# Side-chain swaps in a minibinder against SufE

The target is the bacterial cysteine desulfuration protein SufE.

Target sequence: MTQVSTPQENAEELIEAFEMFDDWEDRYRFLIDAAKSLPPLPAAAKVEENRVHGCQSNVWMIAETKLESGETRIEFLADSDSVFTRGMVALVHRLYSNQTPRDILNFDIEGFLQQLELDQHLSMGRRNGLDGMVKRVKTIALQSQ

Starting binder sequence: GMEELEEELKKLLKQLKAKARREKNSEKVYAAIKARRALMRAIKAGDSKELADWIKVIKEALQ

Here is the predicted structure of the unmutated complex.
């Protein structure tokens, strides 16, 4: 049935998915595979004003708002020129796309990242890039309230 | 009946999880997770139709 999941429900699925794999390399390969299903970012959107700052590779992100059943929902489109970073885009998109601003702002991202043990496996630069994407998502959510 | 559908879905889930893990296939991973959750719901609700529907979905995912 068509049921809109919350960021918390999506996070629980991601945690369960990670638990199916024994090591970090396989978990990264899972995320990279998930990136193959990302909706495409139009080439016209790959401009400086759409860039996510703090990332070592190029990352672009735009958002569209939709009114569904009296609720505003935000759809994010993003891309990167780095294979690793596209995996992180897939993770962020899975959590936050097609969500209300309230649910985006209420989700405990730091607790989720701790459960995935991402800090243990991401370089400082890669973690800063992930943080930049999350900050951009939350900024858009604040502006869409 | 219901018990037979439960056993069949459990068997298919084990197969799908193994295949998803081997292939690192994200779609199969998520299908296995959703099916496991649906199994729990359907057992609680006694919903044999939901079990039958998910058996079909998982058989297609195993292709």
């Amino acid at each position: 049935m068509t049921q809109v999941s919350t960021p918390q429900e999506n996070a629980e699925e991601l945690i369960e998915a990670f638990e199916m794999f024994d090591d970090w390399e396989d978990r990264y390969r899972f995320l990279i595979d998930a990136a193959k299903s990302l909706p495409p970012l139009p080439a016209a959107a790959k401009v400086e004003e759409n860039r996510v700052h703090g990332c070592q590779s190029n990352v672009w992100m735009i958002a569209e708002t939709k009114l569904e059943s009296g609720e505003t929902r935000i759809e994010f489109l993003a891309d990167s020129d780095s294979v690793f970073t596209r995996g992180m885009v897939a993770l962020v998109h899975r959590l936050y796309s097609n969500q209300t601003p309230r649910d985006i702002l209420n989700f405990d991202i730091e607790g989720f990242l701790q459960q995935l043990e991402l800090d243990q496996h991401l370089s400082m630069g890669r973690r800063n890039g992930l943080d930049g994407m999350v900050k951009r998502v939350k900024t858009i959510a604040l502006q869409s309230q | 009946g219901m018990e037979e559908l439960e056993e069949e879905l459990k068997k298919l889930l084990k197969q799908l999880k193994a295949k998803a893990r081997r292939e690192k296939n994200s779609e199969k991973v998520y299908a296995a997770i959703k099916a496991r959750r649906a199994l729990m719901r359907a057992i609680k609700a006694g919903d044999s139709k939901e079990l039958a529907d998910w058996i079909k979905v998982i058989k297609e995912a195993l292709q």

All structures and binding outcomes here are computed predictions, and none comes from an experiment.

## Helix 2 and the residues leading into it

The first mutant carries S26W, at the start of the binder's helix 2, and predicted binding is greatly reduced. In the starting design, which serves as the template, S26 rests against target F30, D33 and A34 and hydrogen-bonds to D33 through both backbone and side chain. With tryptophan, the binder cannot be placed reliably on the target, probably because the large ring does not fit where serine does.

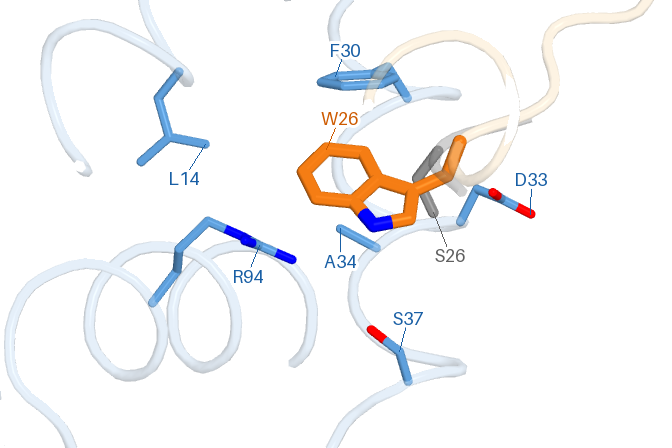
S26W beside target F30, D33 and A34, with the old side chain in gray, the new one in orange and target residues in blue. These views use one predicted model apiece and draw its polar contacts as dashes; some don't hold up in repeat predictions, and the text doesn't count them.

Farther along helix 2, I33T and R37K together come out far behind in the prediction. The template's I33 lies against target E16 and A17, while its R37 forms salt bridges with target E13 and E16. The mutant has no dependable bound structure. Threonine is more polar than isoleucine, and lysine keeps arginine's charge with less hydrogen-bonding capacity, so either swap could be responsible.

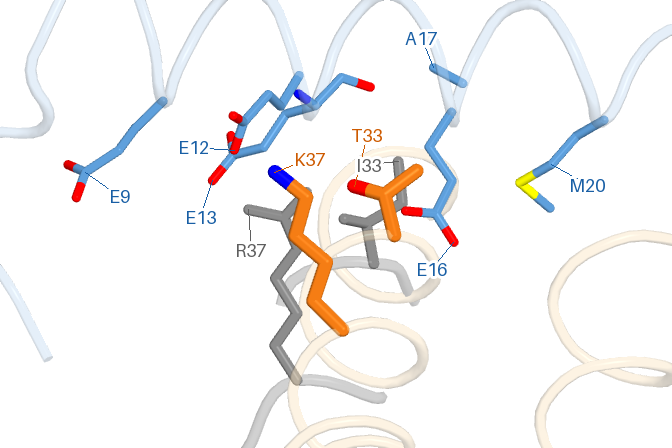
I33T and R37K, with target E12, E13, E16 and A17 nearby.

Pairing K17M in helix 1 with K24Y in the following loop is predicted to impair binding. Methionine touches target M20 just as lysine does. Tyrosine stays against target F21, D26 and R29, but a hydrogen bond replaces the salt bridge to D26. That exchange may be unfavorable, although the effects of the two swaps cannot be separated.

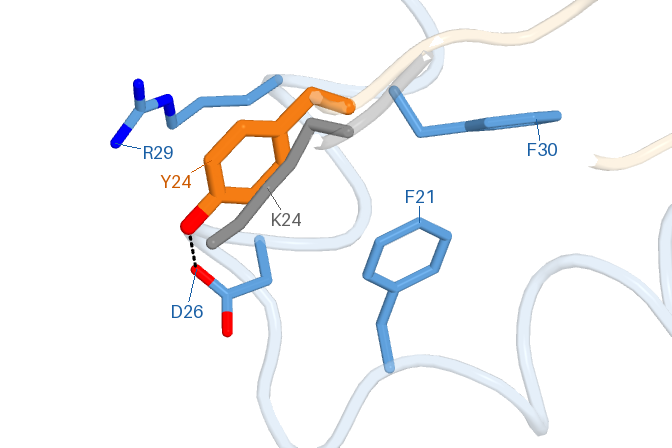
K24Y among target F21, D26, R29 and F30.

I33Q, made alone, underperforms badly in silico. Isoleucine offers a hydrocarbon surface to target E16 and A17, whereas the glutamine mutant settles into no convincing complex. A longer side chain with a polar tip seems poorly suited to covering an alanine, since its amide would give up water for little in return.

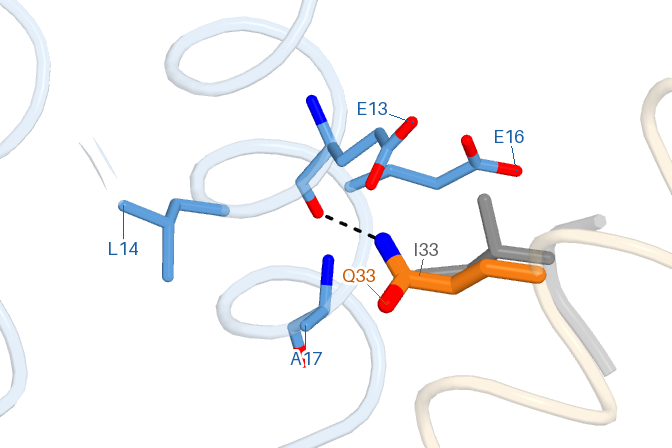
I33Q opposite target E13, L14, E16 and A17.

With R21P in helix 1 and K24D in the loop, predicted affinity is much lower. The template's R21 hydrogen-bonds to the backbone of target M20 and leans on target F21, and its K24 pairs with target D26. The mutant's placement is uncertain, but general chemistry suggests two problems: proline cannot donate that hydrogen bond, and aspartate would bring a negative charge toward D26.

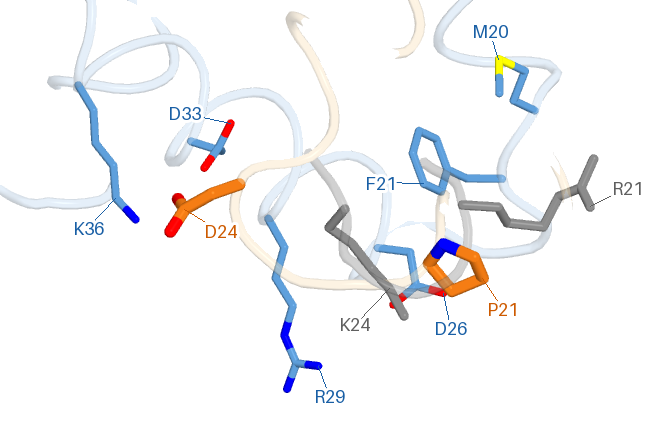
R21P and K24D, overlaid on the template's pose, near target M20, F21, D26 and R29.

The helix 2 swaps Y30K and R36N are predicted to impair binding severely. In the template, Y30 contacts target E13, F30 and R94, and binder R36 makes a salt bridge with target E16. No trustworthy pose emerges for the mutant. Losing the ring, placing a positive charge near R94 and removing the charge that faces E16 could each contribute.

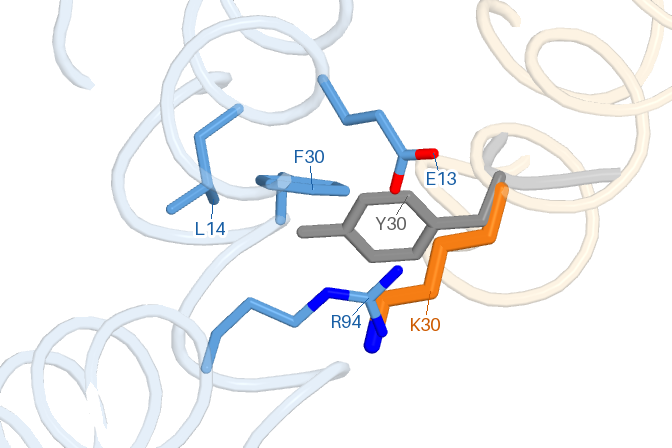
Y30K, superimposed on the template's pose, with target E13, L14, F30 and R94.

Combining S26A and I33V, both in helix 2, improves predicted binding. Alanine gives up the side-chain hydrogen bond to target D33 but keeps the backbone one, and still nestles against target F30, D33 and A34. Valine retains target E16 and A17 and adds E13. Elsewhere, binder Y30, K34 and R36 gain packing against target L14, E13 and E16 respectively, while binder R37 loses its salt bridge to E13.

The smaller nonpolar side chains may let the helix seat more closely, though neither swap can take the credit alone. This mutant becomes the template.

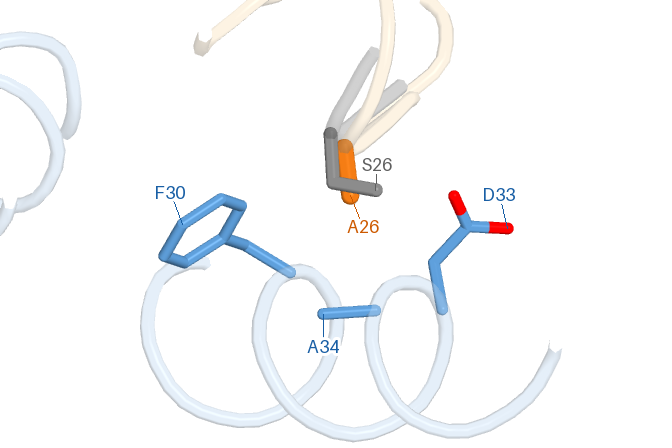
S26A against target F30, D33 and A34.

## Helix 1 and the target's glutamate patch

K14P, in helix 1, comes out behind this template in the prediction. Neither lysine nor proline makes a lasting contact with the target, so the effect appears indirect, perhaps through a change in helix shape. Binder K17 gains a salt bridge with target E16 as binder R37 loses its own, and binder K24 no longer packs against target F21 and D26.

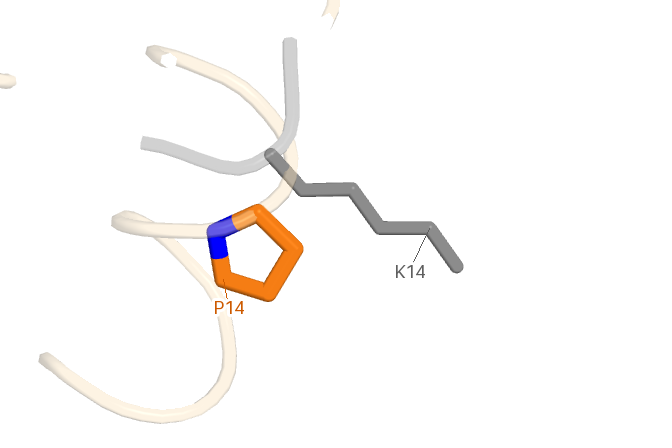
K14P in the binder, with no target residue close enough to draw.

Predicted affinity is far lower with R37A in helix 2. In the current template, the arginine forms salt bridges with target E12 and E16 and lies along target E13. Alanine only grazes E13, and binder R21 also loses its packing against target F21. Because the swap is made alone, it is good evidence that this acidic patch favors a long, positively charged partner.

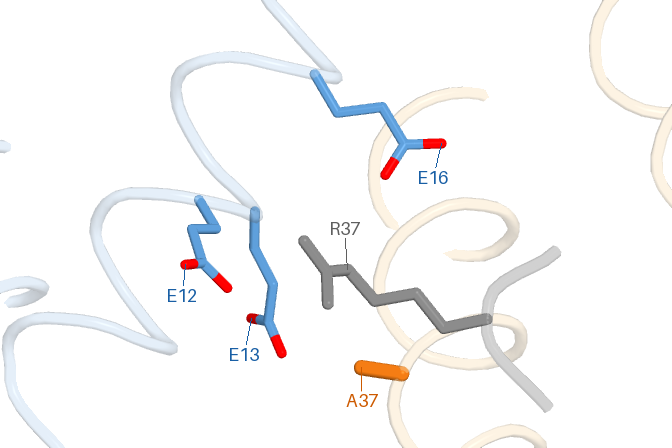
R37A facing target E12, E13 and E16.

## Around the target's phenylalanines

A mutant with K24I in the loop and D53Y in helix 3 outperforms the template in silico. Isoleucine forfeits the salt bridge to target D26, yet stays against target F21, D26 and R29 and also reaches target F30. Binder position 53 has no stable target contact before or after, and binder R37 loses its salt bridge to target E16.

Nonpolar packing against the phenylalanines is a plausible source of the gain, but an indirect contribution from D53Y cannot be excluded. Both swaps are carried forward.

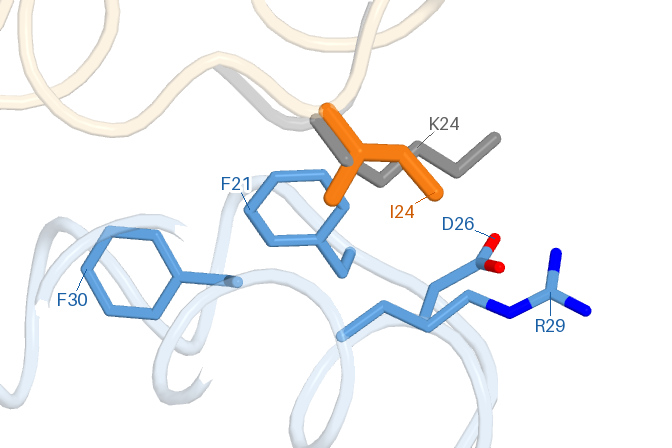
K24I with target F21, D26, R29 and F30.

When K17Q in helix 1 accompanies V29L in helix 2, predicted binding is sharply reduced. Glutamine preserves the contact with target M20. The template's V29 fits among target A17, M20, F21 and F30, and leucine keeps all of these except A17. This hydrophobic hollow may be selective for shape and prefer the compact valine, although the loss of charge at binder position 17 could also matter.

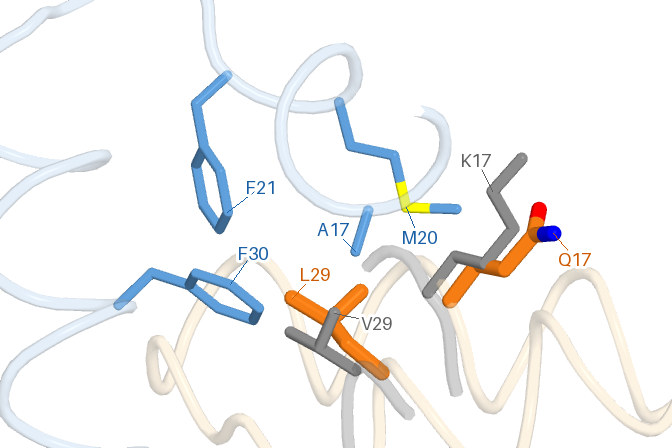
K17Q and V29L beside target A17, M20, F21 and F30.

R21M in helix 1 and Y30W in helix 2 leave predicted binding essentially unchanged. Methionine still lies against target M20 and F21, but lacks arginine's hydrogen bond to the M20 backbone and its salt bridge with target D22. Tryptophan keeps tyrosine's contacts with target L14, F30 and R94 and adds A17. A loss and a gain may cancel, or both swaps may be nearly neutral. The template stays as it is.

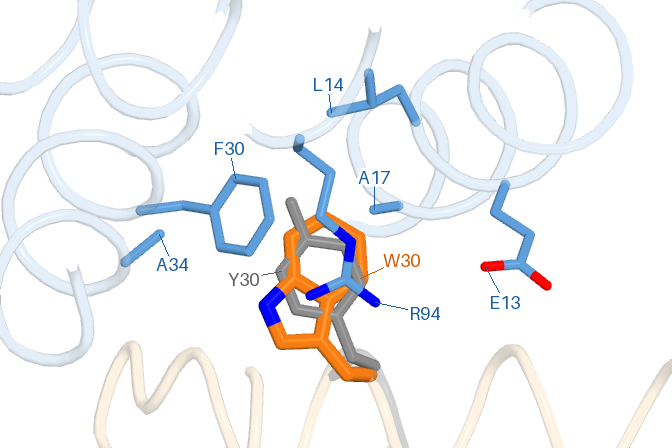
Y30W among target L14, A17, F30 and R94.

## Helix 1 and the adjoining loop

K14P is tried again, now on the template containing I24 and Y53, and it is predicted to improve binding. The position still makes no lasting target contact, but binder R37 regains its salt bridge with target E16, the same one that this swap removes in the earlier template. Proline may shift the helices in a way whose value depends on the rest of the sequence, though the contacts do not show how. The swap joins the template, and its reversal shows that an outcome in one background need not hold in another.

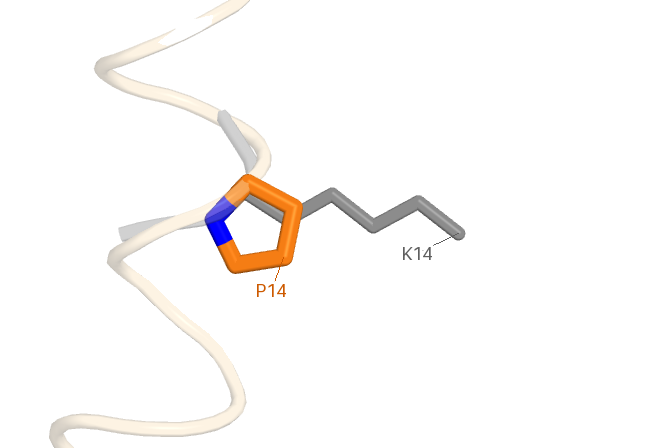
K14P in helix 1, too far from the target for any of its residues to appear.

The loop swap N25H falls far behind in the prediction. Asparagine and histidine each make only glancing contact with target D33, so the contacts do not explain the result. One possibility is that asparagine, which readily adopts unusual backbone angles, supports the turn into helix 2.

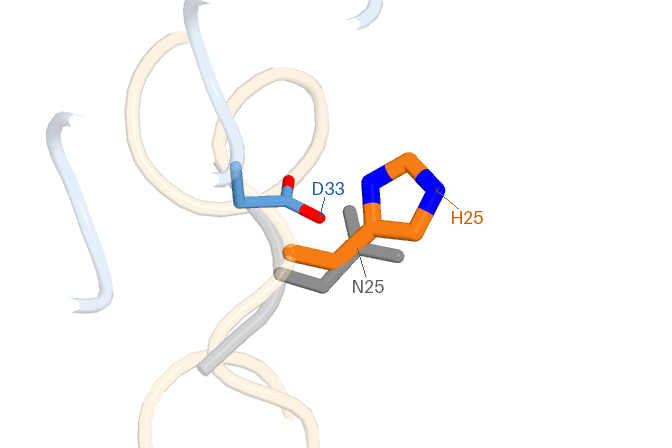
N25H near target D33.

Two conservative swaps, R21K in helix 1 and I24L in the loop, lower predicted affinity. Lysine keeps the hydrogen bond to the target M20 backbone and the contact with target F21, but loses the packing against M20 and the salt bridge with target D22. Leucine no longer reaches target F30, and the salt bridge between binder R37 and target E16 disappears too. Matching charge and hydrophobicity is apparently not enough when the shapes differ.

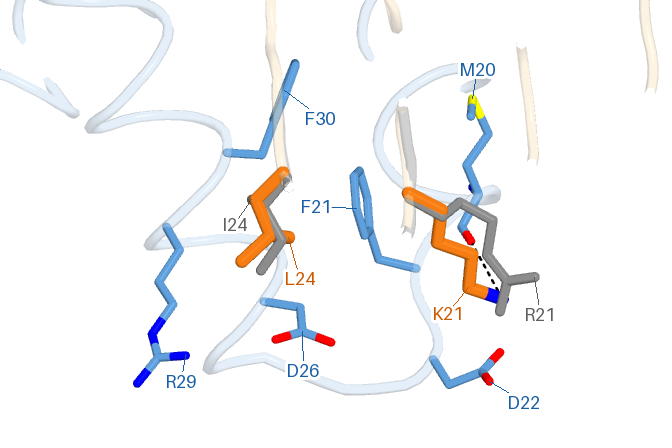
R21K and I24L with target M20, F21, D22 and F30.

With N25Y in the loop, predicted binding is strongly reduced. The template's asparagine only brushes target D33, yet the tyrosine mutant cannot be positioned with confidence. Taken with N25H, this suggests that the loop either needs asparagine for its shape or has little room for a ring.

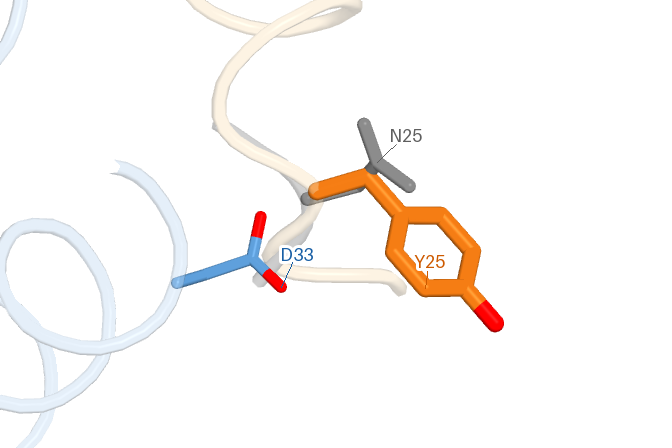
N25Y alongside target D33.

## The binding faces of helices 1 and 2

The mutant carrying R21Y in helix 1 and R36H in helix 2 underperforms in silico. Tyrosine retains only the contact with target F21, giving up those with target M20 and D22. Histidine hydrogen-bonds to target E16, where arginine supplies both packing and a salt bridge. Each swap removes a positive charge from beside an acidic residue, which may account for the decline.

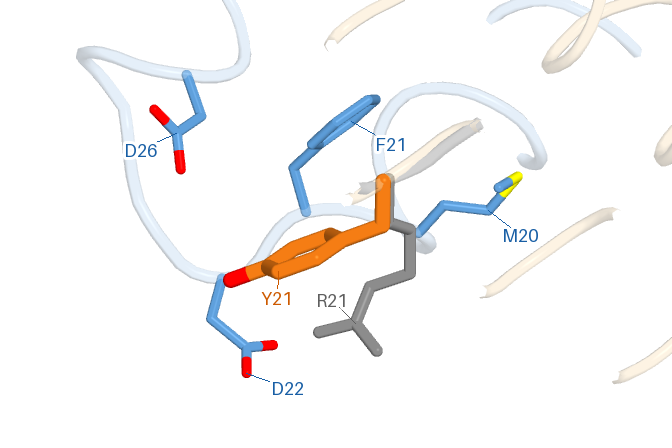
R21Y near target M20, F21, D22 and D26.

A26L and Y30D, both in helix 2, are predicted to impair binding by a wide margin. Leucine keeps the backbone hydrogen bond to target D33 and the contacts with target F30 and A34, but stops packing against D33. Aspartate forms a salt bridge with target R94 in place of tyrosine's packing against target L14, F30 and R94. Binder E27 also loses its hydrogen bond to target S37. The new charge pair seems unable to offset the missing ring, the added bulk at binder position 26, or both.

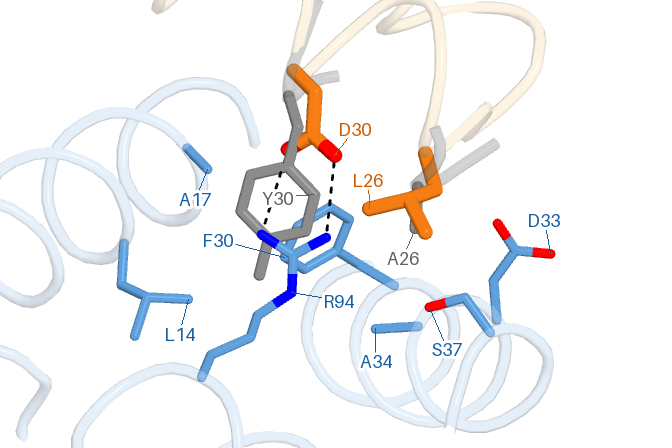
A26L and Y30D opposite target L14, F30, D33, A34, S37 and R94.

## The interface as a whole

The best design in the series carries K14P, K24I, S26A, I33V and D53Y. Its predicted binding is greatly improved over the start, and its interface is modelled with confidence.

Its sequence: GMEELEEELKKLLPQLKAKARREINAEKVYAAVKARRALMRAIKAGDSKELAYWIKVIKEALQ

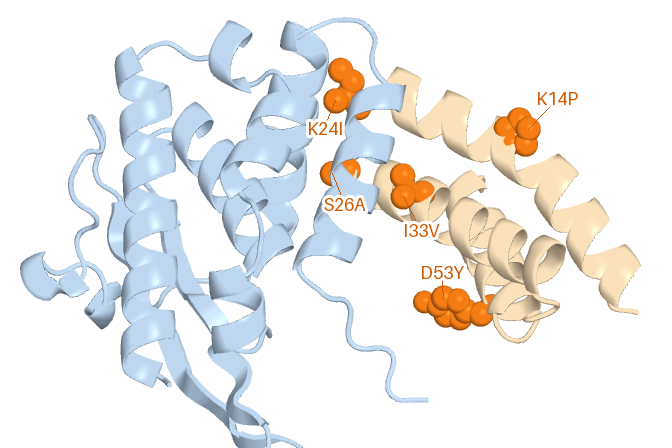
The whole complex, with the target in pale blue, the binder in pale orange and side chains that differ from the start as orange spheres.

The predictions favor a closely fitted nonpolar center over target A17, M20, F21 and F30. On the binder, that means isoleucine at 24, a residue as small as alanine at 26, and compact valines at 29 and 33. An aromatic ring at binder position 30 extends the packing to target L14 and R94, with tyrosine serving well and tryptophan tolerated alongside R21M.

Around that center, the predictions favor positive side chains facing the target's acidic residues. Binder R21 pairs with target D22, binder K34 with target E13, and binder R36 with target E16. Binder R37, which spans target E12 and E16, has the clearest support from a single swap. Binder K17 against target M20 and binder E27 bonded to target S37 complete the interface. Asparagine is preferred at binder position 25 despite its scant contact, while proline at 14 helps only in the template that has I24 and Y53.

The clearest things to avoid in the binder, by these predictions, are a bulky residue at 26, a long polar one at 33, a ring at 25 and truncation of R37. Paired swaps also argue, less firmly, against a charge at 30, leucine at 29, aspartate at 24 and replacing the arginine at 36.